# Minibinder variants against aminoglycoside N-acetyltransferase AAC(2')-Ie

Target, AAC(2')-Ie from Actinomycetes: MRLRHTHELSAEERSALLTFLYEAFDGDFADSDFDHALGGVHVFAEDESGIVGHASVVQRQMMVGDTVLRAGYVEAVAVAARMRRRGMGDTLMTHVYGIVVGAYDLGVLGASDDGMPLYLRRGWTPWTGPLGALTPDGLTMTPDDEGAILVLTTGLGADVDSSTRLVCDWRSGDLW

Starting minibinder, 75 residues: RRDRDSSELTPALRRLLRLLRRLRYREEAGEFNPAPSQIKKLRAIERDLGDDDIDFLSDEDLERLRRFRRRMREQ

Folding the sequences together gives this model.
């Protein structure tokens, strides 16, 4: 596994990453999803053919009740189809864990149905309280995403009541 | 839409609303053919939908779902 900040990626490396993610998500990967995975630390798994696994951790500001936390937000967790079911997802999440607990108040991710068992097995737990986002029009609740948002406590999160409101910062595309 | 608050959304309906949101983004980008992963997601969601869940959908969402199902059959 290799860790790289986005600024260390050449244009060619970013293009290769985008191609990998598009293929790994079977075409269900928008430009905004790629933007969401940039600006932080990437975990790469590579073989002689190129990229075979990826996860990124980017910073987001989160409010839990009235408290603002620095969140390590996990994006673009993907394994090449030919490499799946071989423990690569667990290895990626081991490195993600190290980044999150070493640098952030809380880990956060939006889980797909396919990814949910991996994250739960790795100690991520569902947020049970209301979800919202700070939008240009103010606070907007995001009930469609309830049940899909998982967190990893790193200290302060261990004392946090997951039944309170969790509010993310604004971005284009999927807010979570 | 305004007919139900968040406490009345079933898990299956939440998944459907998220899928329809993803399909809208895809259509706005000019991509109208279903992605294979989205087809699998819809099939899984439909197994869990309750009889009344569809009543929550807007007319726009219903039409998007009908378009998606039609294109799914053409593949």

The site on the target was strongly acidic. It took in Phe25 to Ala30 with nearby Asp33, Pro143 to Glu146 with nearby Ala148, and the pairs Asp113–Asp114 and Gly173–Asp174. The binder faced it with two helices and adjoining loops.

Every structure and effect reported here came from computational prediction, not measurement. Each variant carried one or two swaps in the binder and was compared with the baseline, the best design up to that point.

## 1. Arg21→Leu and Arg26→Gln

In helix 1, Arg21 formed salt bridges with target Asp145 and Asp174, while Arg26 hydrogen-bonded to the backbone of target Gly27. The variant ranked worse and could not be placed reliably on the target. Removing two positive charges beside an acidic surface was the likely cause, though the swaps' shares could not be separated.

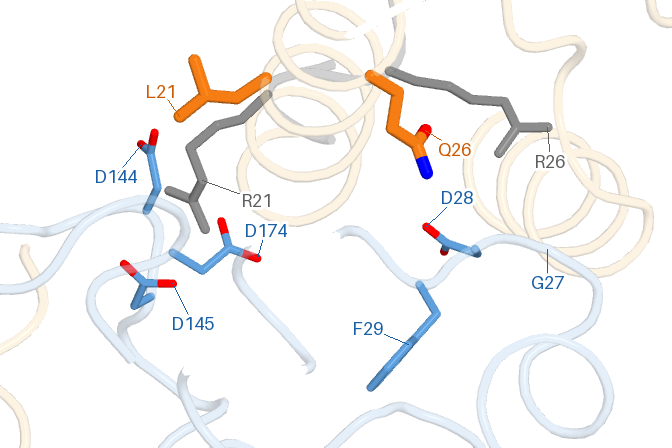
Arg21→Leu and Arg26→Gln laid onto the earlier pose near target Gly27, Asp145 and Asp174, with old side chains gray, new ones orange and target residues blue. These views use one predicted model apiece and draw its polar contacts as dashes; the description keeps to bonds found in a majority of the models.

## 2. Ala35→Val and Ser37→Ala

Ala35, in a loop, only grazed target Asp26, Gly27 and Asp28, and Ser37 in helix 2 brushed target Phe25, Asp26 and Asp28. Predicted affinity was far higher, and this variant became the baseline. Val35 rested against target Gly27 and Asp28, and Ala37 against Asp26. A snugger fit to this target loop probably helped, but neither swap was tested alone.

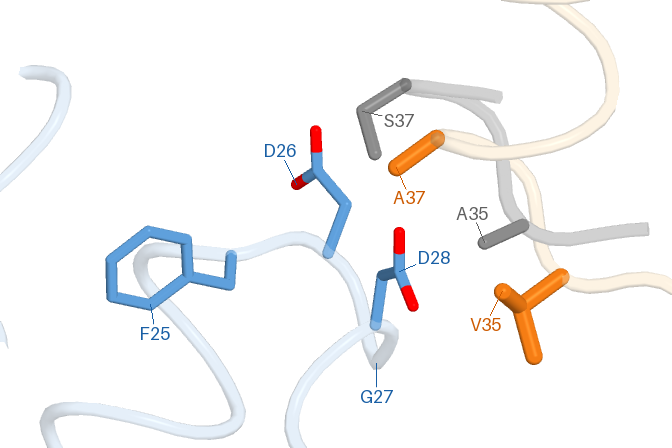
Ala35→Val and Ser37→Ala beside target Phe25, Asp26, Gly27 and Asp28.

## 3. Glu27→Arg

Glu27 in helix 1 had no lasting contact with the target. The predicted effect of reversing its charge was negative, so glutamate stayed. Arg27 found no steady partner either, and binder Val35 lost its contact with target Gly27. Extra positive charge was apparently not useful in itself, although the contacts did not reveal how the swap affected Val35.

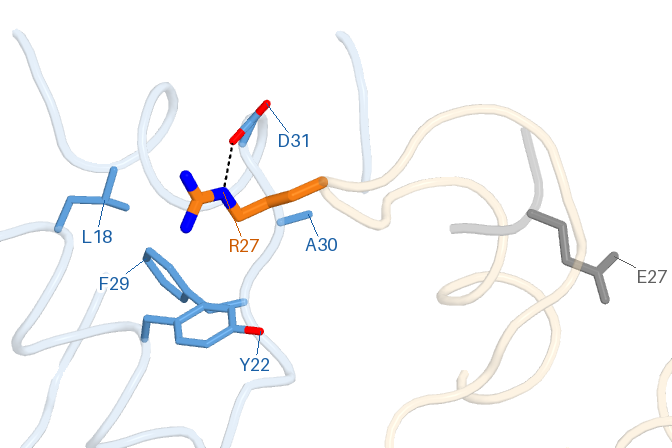
Glu27→Arg, with the old binder laid onto the new pose and target Tyr22, Phe29 and Asp31 drawn.

## 4. Arg18→Lys

Arg18 in helix 1 hydrogen-bonded to the backbone of target Asp144 and lay against Asp144 and Asp145. Lysine ranked far worse, leaving no dependable model of the complex. Since the charge was preserved, the position probably relied on arginine's longer reach or its flat guanidinium group, which offers several hydrogen-bond donors.

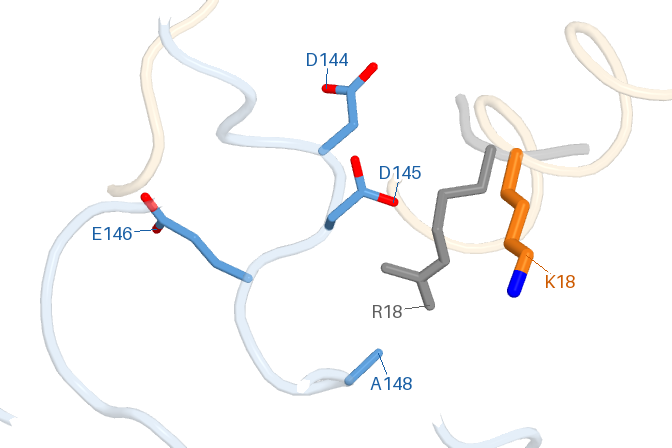
Arg18→Lys near target Asp144, Asp145 and Glu146.

## 5. Arg21→Leu

In the baseline, Arg21 formed a salt bridge with target Asp145. Leucine alone was predicted to diminish binding sharply, and the binder's placement became uncertain. A short hydrocarbon side chain cannot pair with a carboxylate, which may explain the loss.

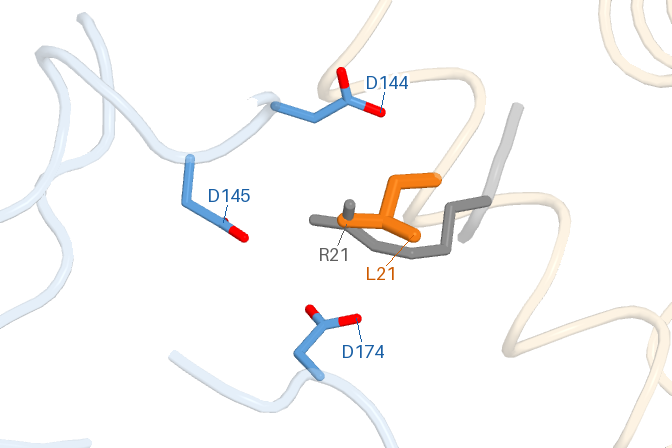
Arg21→Leu near target Asp144, Asp145 and Asp174.

## 6. Arg21→Tyr

Tyrosine replaced the same arginine, the partner of target Asp145. Predicted affinity was much lower, and no trustworthy pose emerged. Bulk and a hydrogen-bonding hydroxyl seemed unable to stand in for a positive charge.

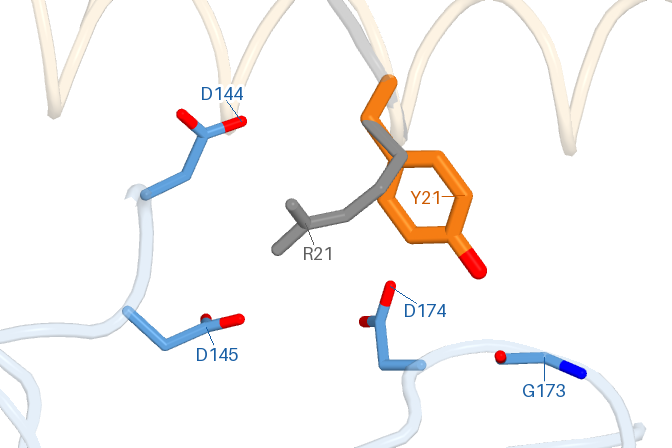
Arg21→Tyr laid onto the earlier pose, near target Asp144, Asp145 and Asp174.

## 7. Arg18→His and Tyr25→Leu

Arg18 held the backbone of target Asp144, and Tyr25, further along helix 1, leaned on target Gly173 and Asp174. Together the swaps were predicted to destabilize the complex severely, and its geometry was left unresolved. Histidine was plausibly too short for arginine's hydrogen bond, but losing the tyrosine ring could also have contributed.

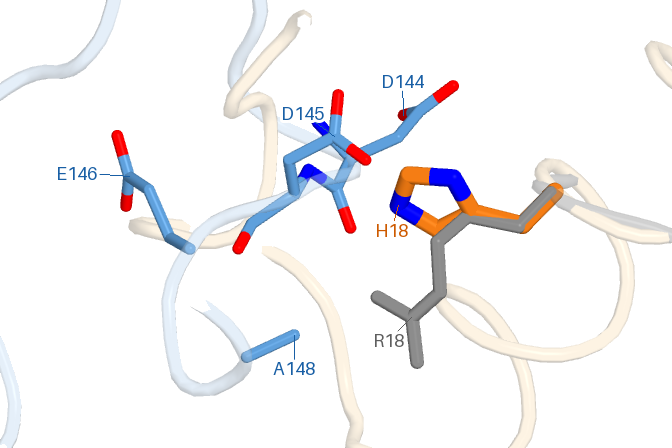
Arg18→His laid onto the earlier pose, near target Asp144, Asp145 and Glu146.

## 8. Arg21→Asn and Arg22→Asp

Arg21 paired with target Asp145, while its helix 1 neighbor Arg22 bridged target Asp28, Asp33 and Asp174. The predicted effect was strongly negative, with no credible bound arrangement. The pair removed two positive charges and put a carboxylate where three target aspartates converged, so lost attraction and added repulsion were both plausible.

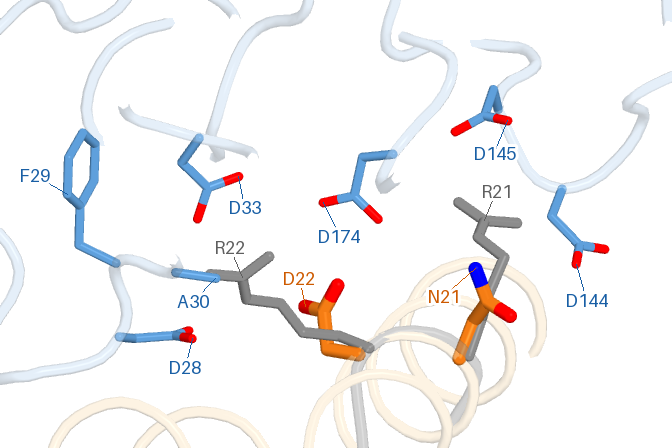
Arg21→Asn and Arg22→Asp laid onto the earlier pose, near target Asp28, Asp33, Asp145 and Asp174.

## 9. Arg22→Tyr and Tyr25→Phe

These swaps replaced the arginine linking target Asp28, Asp33 and Asp174, and removed the hydroxyl from the ring beside target Gly173 and Asp174. The variant ranked far worse, and its contacts could not be read with confidence. Losing the salt bridges seemed the likelier cause, though this pair did not isolate it.

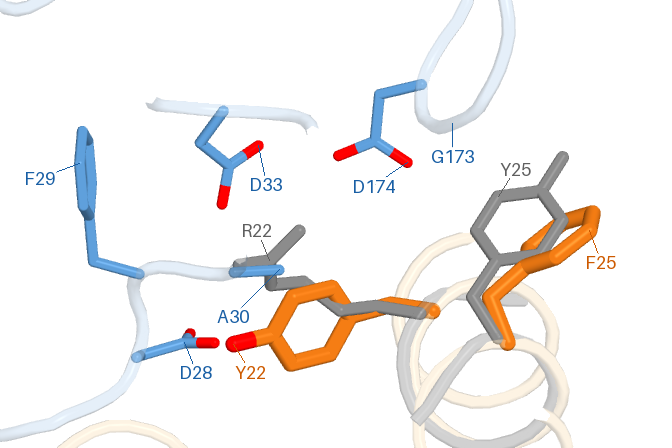
Arg22→Tyr and Tyr25→Phe laid onto the earlier pose, near target Asp28, Asp33, Gly173 and Asp174.

## 10. Arg21→His

Histidine took the place of Arg21 opposite target Asp145. Predicted affinity fell steeply, and the binder had no well-defined position. Histidine is shorter than arginine and mostly uncharged at neutral pH, so, like leucine and tyrosine, it probably could not maintain the salt bridge.

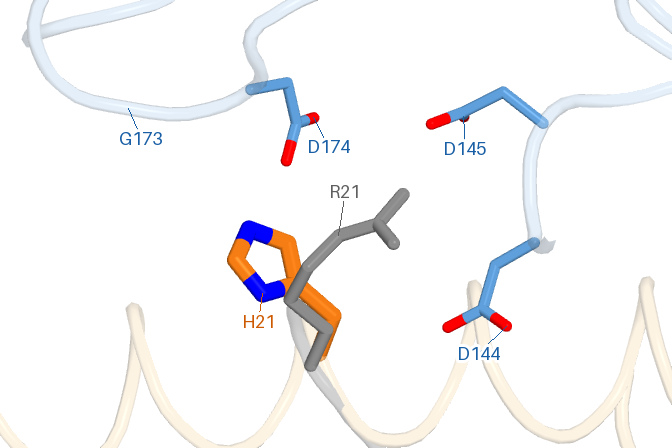
Arg21→His near target Asp144, Asp145 and Asp174.

## 11. Val35→Thr

Val35 sat in the loop just before helix 2, against target Gly27 and Asp28. Threonine had a large negative predicted effect and gave no reliable pose. The two residues have nearly the same shape, with a hydroxyl in place of one methyl, suggesting that this contact favored a nonpolar surface. Why the loss was so large remained unclear.

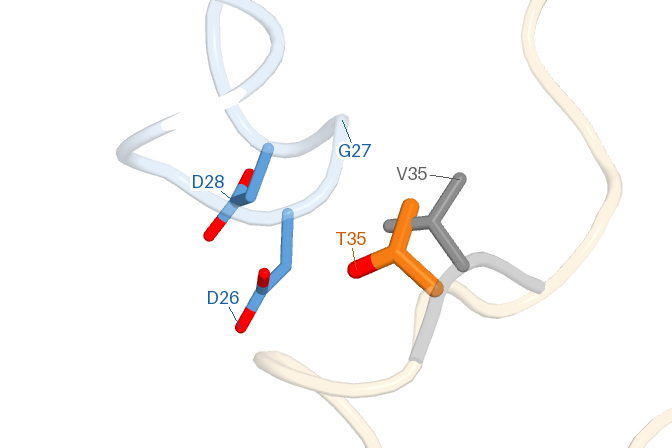
Val35→Thr beside target Asp26, Gly27 and Asp28.

## 12. Arg18→Leu

Arg18 combined packing against target Asp144 and Asp145 with a hydrogen bond to the Asp144 backbone. Leucine was predicted to destabilize the complex greatly, and no convincing placement resulted. Its side chain can pack but cannot donate a hydrogen bond. Taken with lysine, this suggested that neither packing nor charge alone was enough.

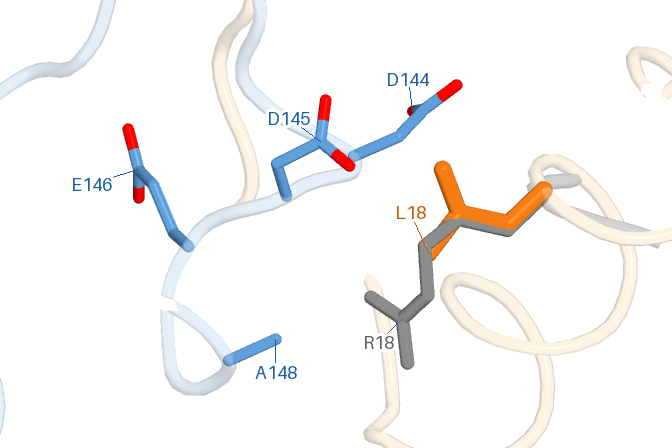
Arg18→Leu laid onto the earlier pose, near target Asp144, Asp145 and Glu146.

## 13. Arg22→Tyr

Here Arg22, the partner of target Asp28, Asp33 and Asp174, was swapped on its own. The variant ranked far worse, with an uncertain binding mode. This swap therefore sufficed for a large predicted loss without Tyr25→Phe, presumably because a neutral ring could not offset three clustered negative charges.

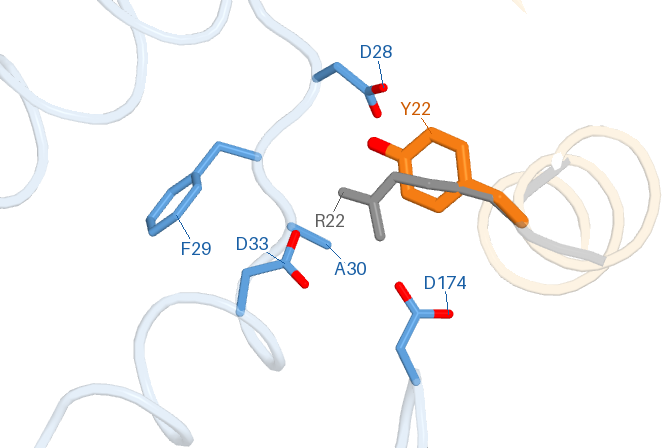
Arg22→Tyr laid onto the earlier pose, near target Asp28, Asp33 and Asp174.

## 14. Tyr25→Arg

In the baseline, still variant 2, Tyr25 lay against target Gly173 and Asp174. Arginine was predicted to boost binding and was carried forward. It stayed in contact with Gly173, hydrogen-bonded to that residue's backbone and formed a salt bridge with Asp174. Elsewhere, binder Arg14 gained a contact with target Asp144, and binder Lys40 a salt bridge with target Asp114. Unlike the arginine at binder position 27, this one had partners within reach, which probably made the difference.

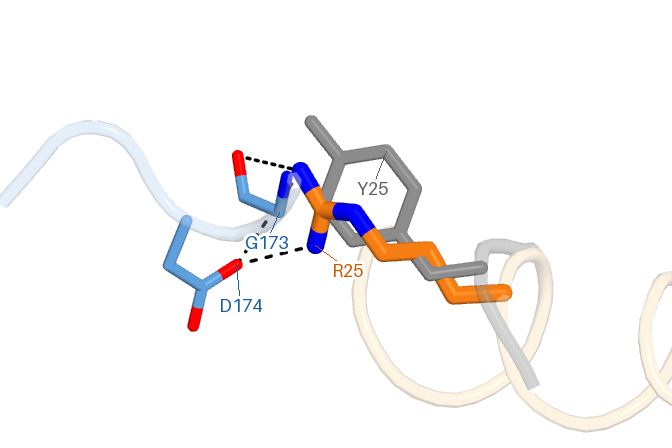
Tyr25→Arg beside target Gly173 and Asp174.

## 15. Leu9→Trp

Leu9, in the loop before helix 1, touched target Pro143. Tryptophan was predicted to stabilize the complex and joined the baseline. It covered both target Pro143 and Asp144. Binder Ser6 also picked up a contact with Pro143, while binder Arg14 lost its packing against Asp144. The broad indole ring likely helped by offering more surface, and aromatic rings often fit well against proline.

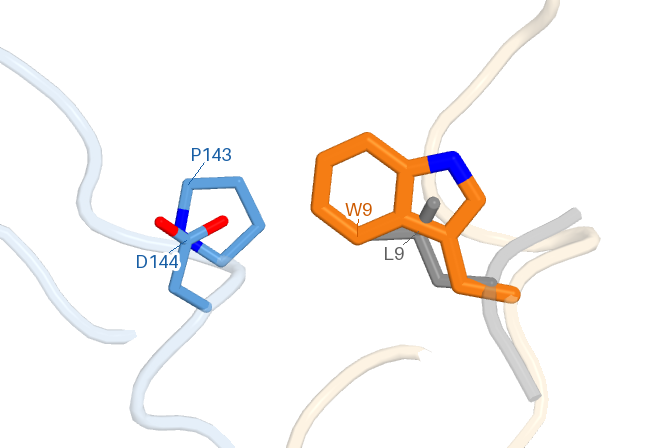
Leu9→Trp beside target Pro143 and Asp144.

## The resulting design

Variant 15 was the best overall, carrying Leu9→Trp, Tyr25→Arg, Ala35→Val and Ser37→Ala. It ranked far better than the start, and its interface was predicted with confidence.

Final sequence: RRDRDSSEWTPALRRLLRLLRRLRRREEAGEFNPVPAQIKKLRAIERDLGDDDIDFLSDEDLERLRRFRRRMREQ

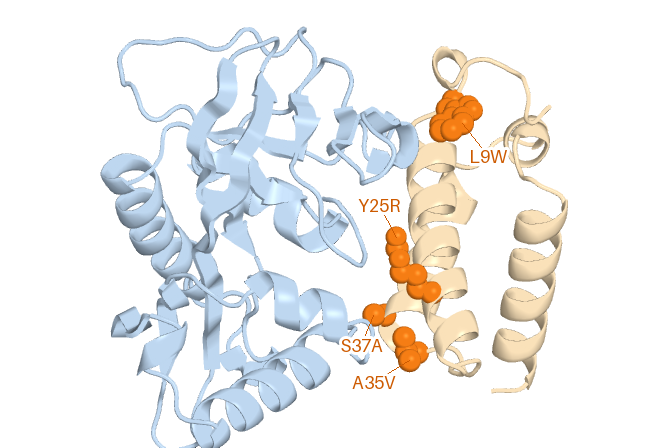
The whole final complex, with the target pale blue, the binder pale orange and side chains that differ from the start as orange spheres.

## What this target wanted from a binder

The predictions favored arginines along one face of helix 1, each within reach of acidic side chains or backbone carbonyls. In the final model, binder Arg18 held the backbone of target Asp144, Arg21 bridged target Asp144, Asp145 and Asp174, Arg22 bridged target Asp28, Asp33 and Asp174, and Arg25 engaged target Gly173 and Asp174. Binder Arg14, Arg15, Lys40 and Lys41 added salt bridges, but were never varied.

Around this charged core, the predictions favored close packing: tryptophan at binder position 9 over target Pro143 and Asp144, and the nonpolar pair Val35 and Ala37 along target Asp26 to Asp28. They argued against replacing binder Arg18, even with lysine, removing the charge at positions 21 or 22, putting polar threonine at 35, or adding an arginine with no partner at 27.